A methionine sits midway along a helix of Echinococcus dynein light chain, among glutamates, and a nanobody is modelled against this face. The structures and binding effects described here, however plausible, are computed rather than measured.

Target: MRRNKSTKSEESPSSKSMLPITASPERDVRVTIKCFCMPEEMLNYAAMTAEEALRQFSTRKDVAAYVKKQFDEKYGPLWHCVVGRDFGSYVTHQELGFIVFRIDQWAFLLFSTRH

Starting nanobody: QVQLQESGGGLVQPGGSLRLSCAASGSKFGLQRMGWYRQVPGKERELVATIGYFGSANFADSARGRFTISRGNAKNTVYLQMNNLKPEDTAVYYCWSRSYFYGDSQTWGQGTQVTVSS

Predicted complex (target, then binder):
């Protein structure tokens, strides 16, 4: 009789970063901004925060949580973040609190609502 | 245009320490990554260490354990603390940065000489 339930016998991709570490850190990570309503400083912070999240975490949920929490901390609540490969979105957001962008194959929606 | 200015190079004895500094100007916002490469005459530049805005660092094998890297994000500065220096560490050290939204994706400093000699 075979043993109990499957315990993963090998590491899964979910235990690794969602953005491969390159041999050369000078390699550009491709960032494409699709649409936005926020200051240039926030655009830059969103891209940097999202890239860091993709390097640190192995699940979309954890990536989204990190980006949202960093934005809440720096700019005040309430921010919301969605991460996926391809999705449509339509949300109500505060003035100067909205961006849709991509880092490589990952799509991000990041927006703020009233506190 | 981002511009990088190094300081802190010099002559030091084997086993000694040096701290390199680099300041970026011409950027309104934080730079995505900053760091240091080095070059011995007649050879290609090689990575020494880089650091992201949030502190994630990458080191060449030759630097790991002896060098540390840090950055001050408010002023876009980066620092390389080099300990237990060896003659092999003699090179021109270049500050390096990367950004998403400014002209070239990479920017290089003018270089500062580090010489490790008895």

Numbering runs sequentially along each chain, not by an antibody scheme. Edited residues are always the binder's, and each step is compared with the working design, the best so far.

Q: A step puts tryptophan in place of Asn58, leucine in place of Arg98 and leucine in place of Gln106. Only Arg98 has steady contacts, bonding to target Glu51 and the Arg27 backbone. True or false: predicted binding strengthens.

A: False; it weakens greatly, with no reliable pose. Leucine cannot keep arginine's salt bridge, a possible cause.

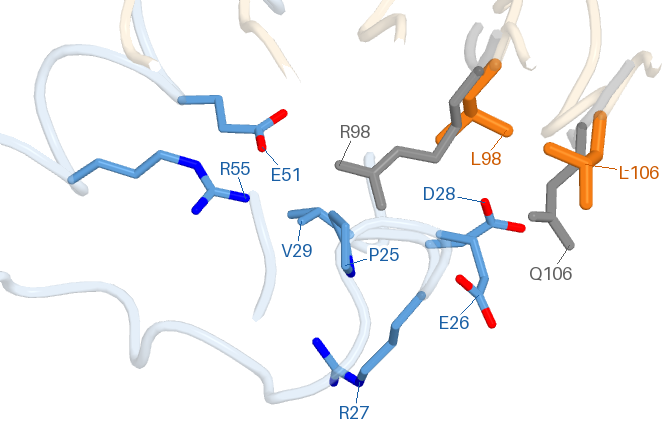
Leucines at 98 and 106, overlaid on the earlier pose near target Arg27 and Glu51, with old side chains gray, new ones orange and target residues blue. In every panel, a dashed line is a polar contact in that particular model; a bond that most other predictions lack is treated as absent in the text.

Q: Does valine in place of Ala57, with tyrosine for Trp96 and arginine for Ser105, tend to improve or spoil modelled binding? Trp96 rests on target Glu26, Ser105 grazes Asp28, and Ala57 has no steady partner.

A: It improves it, and this becomes the working design. The new side chains hardly touch the target, but the pose shifts: binder Arg33 reaches target Pro25 and binder Asn58 bonds to Glu26, while Arg98 loses its salt bridge. The benefit may be indirect.

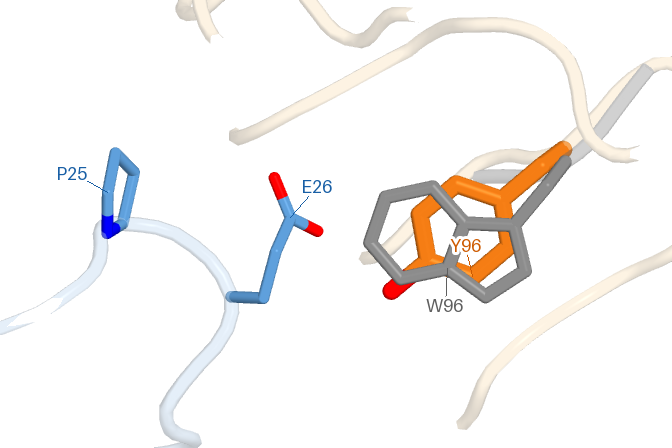
Tyrosine in place of Trp96, beside target Pro25 and Glu26.

Q: Is it true that asparagine in place of Phe29, proline for Tyr96 and aspartate for Tyr102 would leave predicted binding unaffected? Phe29 lies against target Glu40, Glu41 and Asn44; the others make little contact.

A: No, it drops sharply, and no pose is trustworthy. Asparagine offers less packing surface, and proline may distort the backbone.

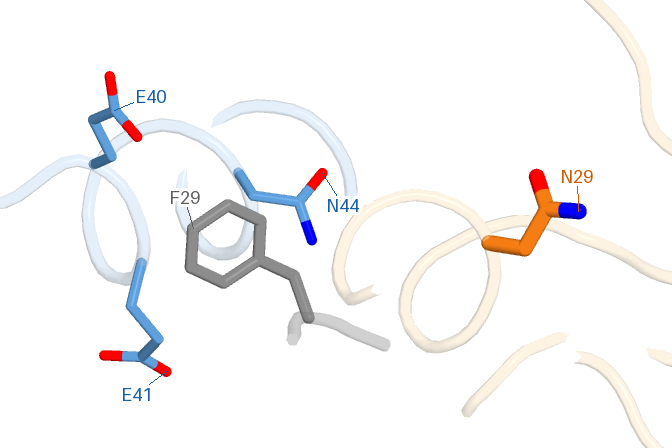
Asparagine at 29, overlaid on the earlier pose by target Glu40, Glu41 and Asn44.

Q: In what direction, if any, would tryptophan in place of Tyr96 and glutamine for Gly103 move computed binding? Tyr96 brushes target Glu26; Gly103 has no steady contact.

A: Far downward. In a different pose, Trp96 meets target Asp28 and Gln103 bonds to the target's Val31 backbone. These contacts do not explain the loss.

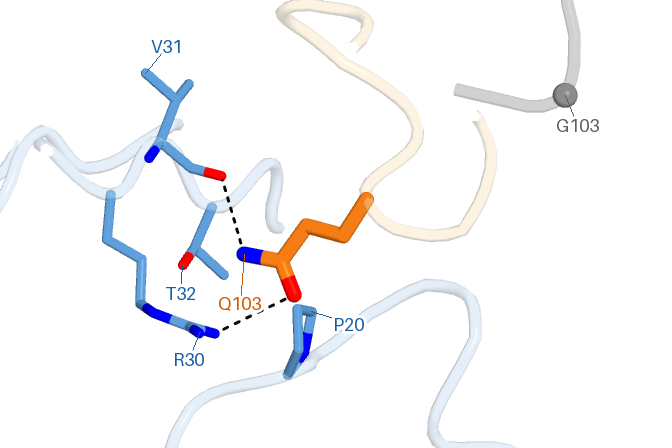
Glutamine at 103 near target Val31, with the old binder overlaid on the new pose.

Q: Tyr53 packs against target Tyr45 and Met48; Tyr100 covers target Val31, Ala47 and Met48 and bonds to Glu51. Does arginine in place of each leave predicted binding intact?

A: No, it badly impairs it, leaving no credible pose. Despite the nearby glutamates, charged chains probably replace rings poorly around the greasy methionine.

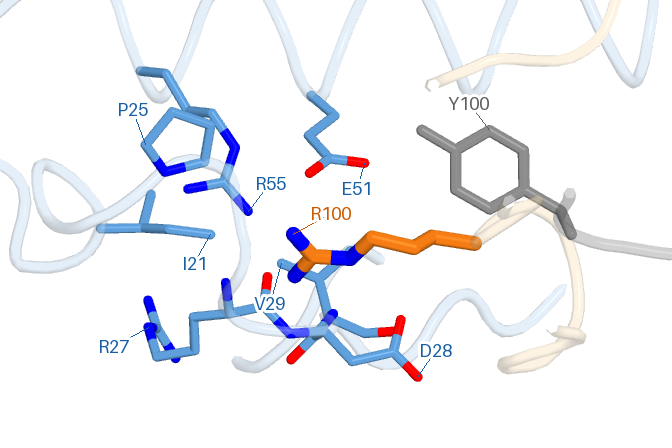
Arginine at 100, overlaid on the earlier pose near target Asp28, Glu51 and Arg55.

Q: True or false: histidine in place of Gln32, asparagine for Ser56 and valine for Phe101 strengthen modelled binding. Gln32 contacts target Met48 and Glu51, Ser56 skims Glu52, and Phe101 nestles against Ile33, Leu43 and Asn44.

A: False; it gets much weaker, without a dependable pose. Valine may be too short to fill the hydrophobic patch.

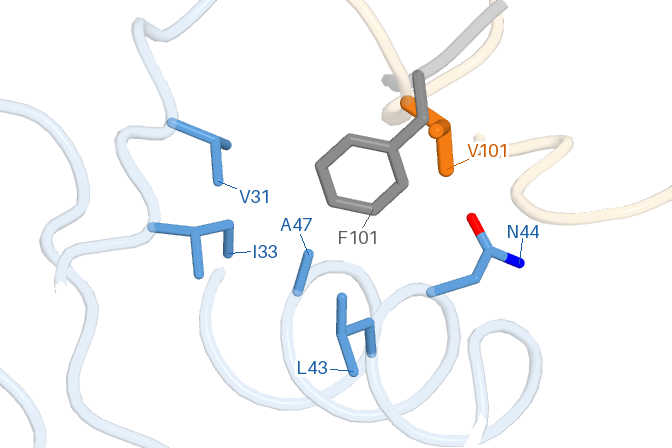
Valine at 101, overlaid on the earlier pose by target Ile33, Leu43 and Asn44.

Q: Phe29 still lies on target Glu40, Glu41 and Asn44, Asn58 contacts Pro25 and Glu26, and Gly103 is free. Does tyrosine in place of Phe29, with aspartate for Asn58 and glutamine for Gly103, improve or spoil predicted binding?

A: It improves it, and all three edits carry forward. Tyr29 keeps the packing and adds a hydrogen bond to target Glu40, while Asp58 forms a salt bridge with Arg55; Gln103 finds no steady partner. As the pose shifts, binder Leu31 settles on target Asn44, Tyr45 and Met48, and binder Gln32 lets go. Any of these gains could contribute.

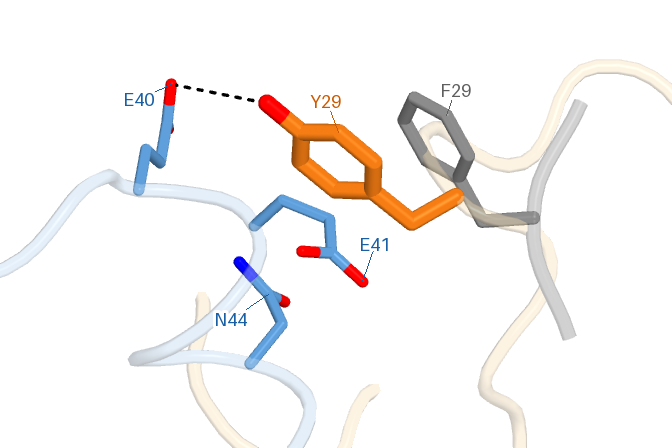
Tyrosine at 29 by target Glu40, Glu41 and Asn44, with the old binder overlaid on the new pose.

Q: Would phenylalanine in place of Tyr53, arginine for Ser56 and serine for Tyr100 leave computed binding unaffected? Both tyrosines touch target Met48, and Ser56 and Tyr100 now hydrogen-bond to Glu52.

A: No, it falls steeply, with no convincing pose. Serine gives up the ring at 100, and arginine may crowd position 56.

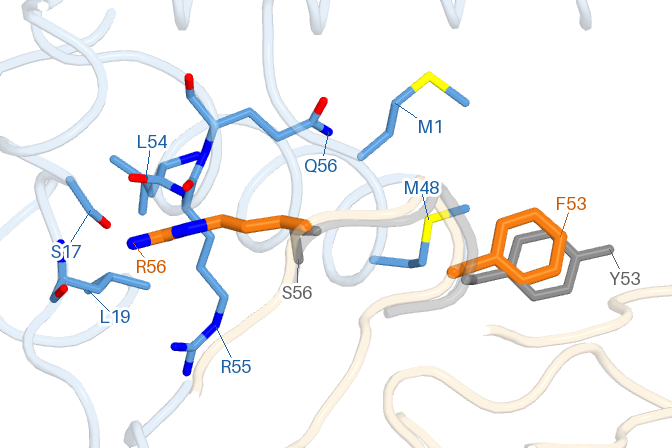
Arginine at 56 and phenylalanine at 53, overlaid on the earlier pose near target Met48, Arg55 and Gln56.

Q: Which way would tyrosine in place of Val57, leucine for Asp58 and isoleucine for Tyr100 move predicted binding? Val57 is unengaged, Asp58 pairs with target Arg55, and Tyr100 spans Ala47, Met48, Glu51 and Glu52.

A: Far downward, and the pose is uncertain. Purely hydrophobic replacements at 58 and 100 forfeit a salt bridge and a hydrogen bond, which may be why.

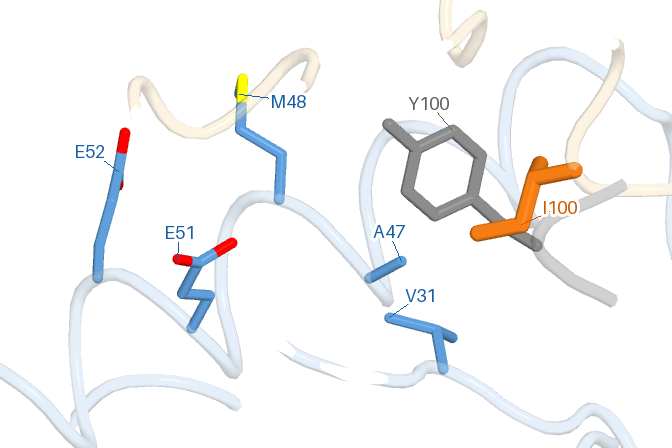
Isoleucine at 100, with target Ala47, Met48, Glu51 and Glu52.

Q: Does tyrosine in place of both Phe54 and Phe101, with aspartate for Tyr102, leave modelled binding intact? Phe54 sits among target Tyr45, Met48, Glu52, Tyr66 and Gln70, Phe101 covers Ile33 and Leu43, and Tyr102 bonds to Glu40.

A: No, it suffers greatly. The binder docks differently: Tyr54 moves to target Glu51 and Arg55, Tyr101 stays on its patch, and Asp102 loses contact. Target Glu40 may repel the aspartate, or the added hydroxyls may fit poorly.

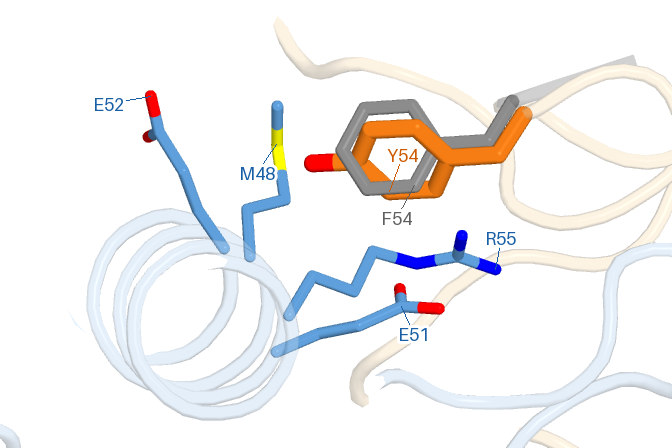
Tyrosine at 54 near target Glu51 and Arg55, with the old binder overlaid on the new pose.

Q: Lys28 forms a salt bridge with target Glu40, and Phe101 packs against Ile33, Leu43, Asn44 and Ala47. True or false: histidine in place of each strengthens predicted binding.

A: False; it is far weaker, and no pose is secure. Histidine is mostly uncharged yet polar, so it probably serves neither role well.

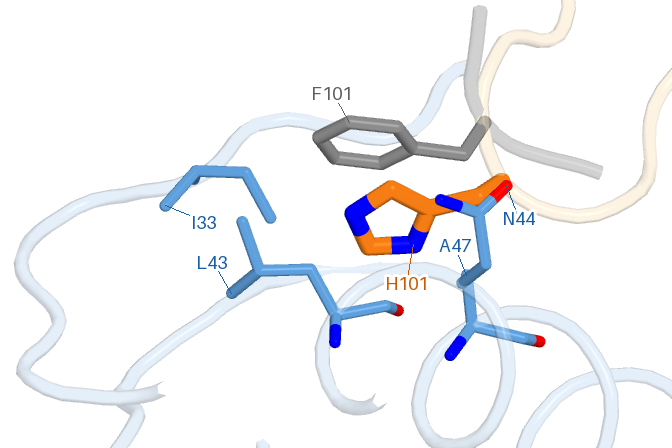
Histidine at 101, overlaid on the earlier pose by target Ile33, Leu43 and Ala47.

Q: Does glutamate in place of Arg33, with valine for Phe54 and isoleucine for Tyr100, improve or spoil computed binding? Arg33 pairs with target Glu52, and both rings lean on Met48.

A: It spoils it severely, with no reliable pose. Reversing the charge facing Glu52 is one suspect, losing both rings another.

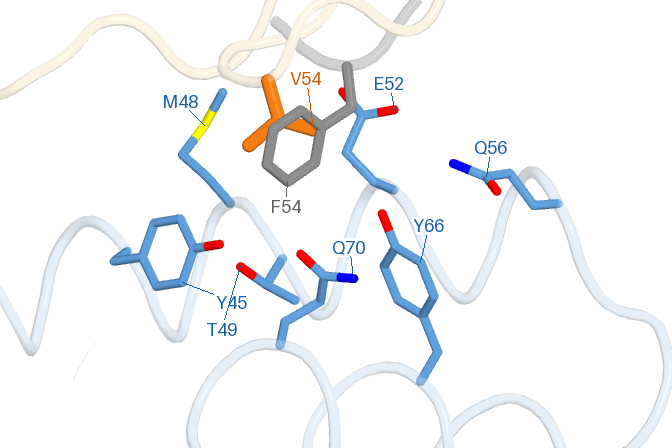
Valine at 54, with target Met48, Glu52 and Tyr66.

Q: Would arginine in place of Phe54 and phenylalanine for Tyr96 leave predicted binding unaffected? Phe54 occupies the hollow between target Met48 and Tyr66, and Tyr96 now bonds to Asp28.

A: No, it drops a long way. In a changed pose, Arg54 lies against the like-charged target Arg55 and Phe96 loses contact. The hollow probably disfavors a charge, though the missing hydroxyl could also matter.

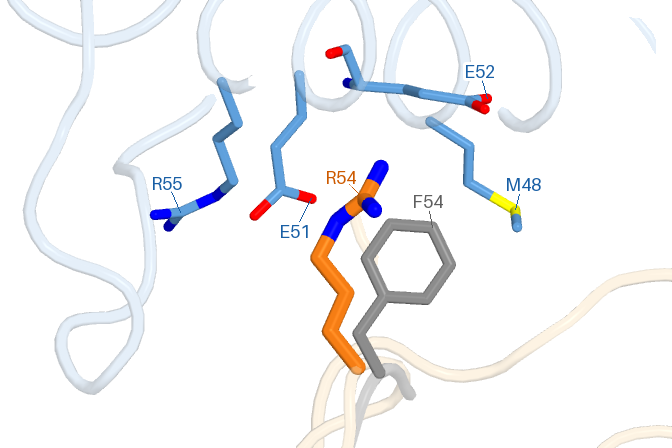
Arginine at 54 near target Arg55, with the old binder overlaid on the new pose.

Q: In what direction would leucine in place of Phe54 and valine for Phe59 move modelled binding? Phe54 remains in its hollow, and Phe59 just brushes target Ile21.

A: Upward, and both edits join the working design. Leu54 gives up target Tyr45 for Thr49, keeping Met48, Tyr66, Gln70 and the backbone bond to Glu52. Val59 still only grazes Ile21. Leucine may fit the hollow more comfortably, but neither edit is tested alone.

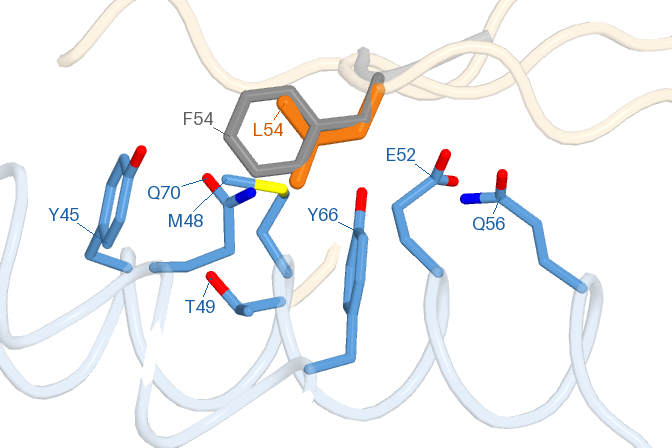
Leucine at 54 among target Met48, Thr49, Glu52, Tyr66 and Gln70.

Q: Does tyrosine in place of Ser56, with serine for Arg98 and lysine for Ser99, leave predicted binding intact? Ser56 bonds to target Glu52, Arg98 bridges Asp28 and Glu51, and Ser99 skims Asn44.

A: No, it is heavily impaired, and no pose is credible. Lost salt bridges or crowding at 56 could be responsible.

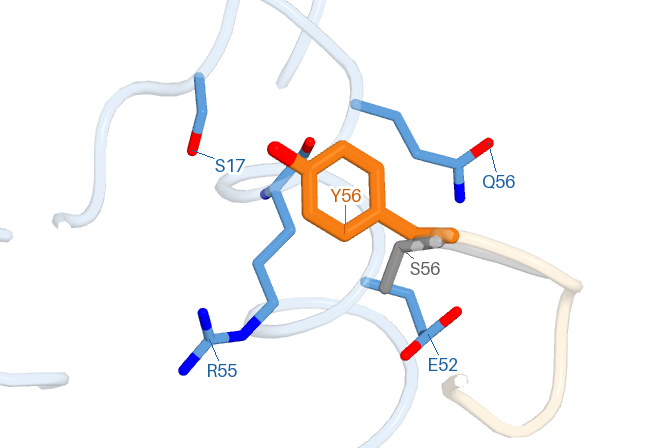
Tyrosine at 56, overlaid on the earlier pose near target Glu52, Arg55 and Gln56.

Q: True or false: tyrosine in place of Arg33, glutamine for Asp58 and leucine for Val59 strengthen computed binding. Arg33 pairs with target Glu52, Asp58 pairs with Arg55, and Val59 grazes Ile21.

A: False; it weakens greatly, with no dependable pose. Neutral side chains cannot keep those charge pairs, a likely cause.

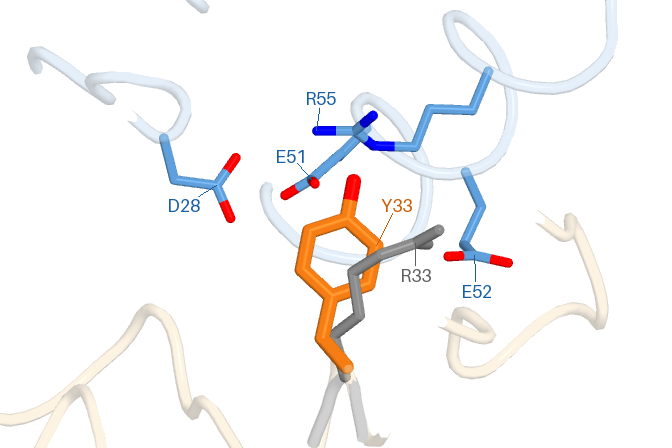
Tyrosine at 33, overlaid on the earlier pose near target Glu52 and Arg55.

The best design overall carries Tyr29, Leu54, Val57, Asp58, Val59, Tyr96, Gln103 and Arg105. Its modelled interface is confident, and it is predicted to bind far better than the start.

Final nanobody: QVQLQESGGGLVQPGGSLRLSCAASGSKYGLQRMGWYRQVPGKERELVATIGYLGSVDVADSARGRFTISRGNAKNTVYLQMNNLKPEDTAVYYCYSRSYFYQDRQTWGQGTQVTVSS

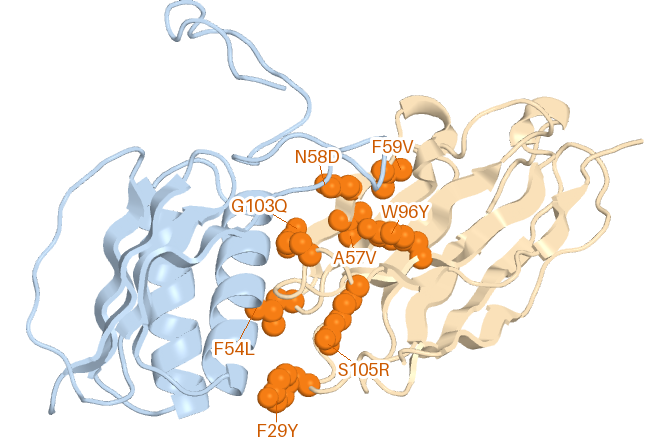
The final complex, target pale blue and binder pale orange, with side chains that differ from the start as orange spheres.

The predictions favor hydrophobic cover for the target's Met48, supplied by binder Leu31, Tyr53, Leu54 and Tyr100, and phenylalanine at binder position 101 for the target's Ile33 and Leu43. Around this core they favor complementary polar groups: binder Lys28, Tyr29 and Tyr102 for target Glu40; binder Arg33, Ser56 and Tyr100 for target Glu52; binder Arg98 for target Asp28 and Glu51; and binder Asp58 for target Arg55.

They disfavor designs that remove those charge pairs, enlarge Ser56, replace Tyr100 or Phe101, or put tyrosine, arginine or valine at 54. Because edits always come in groups, each single preference remains an inference.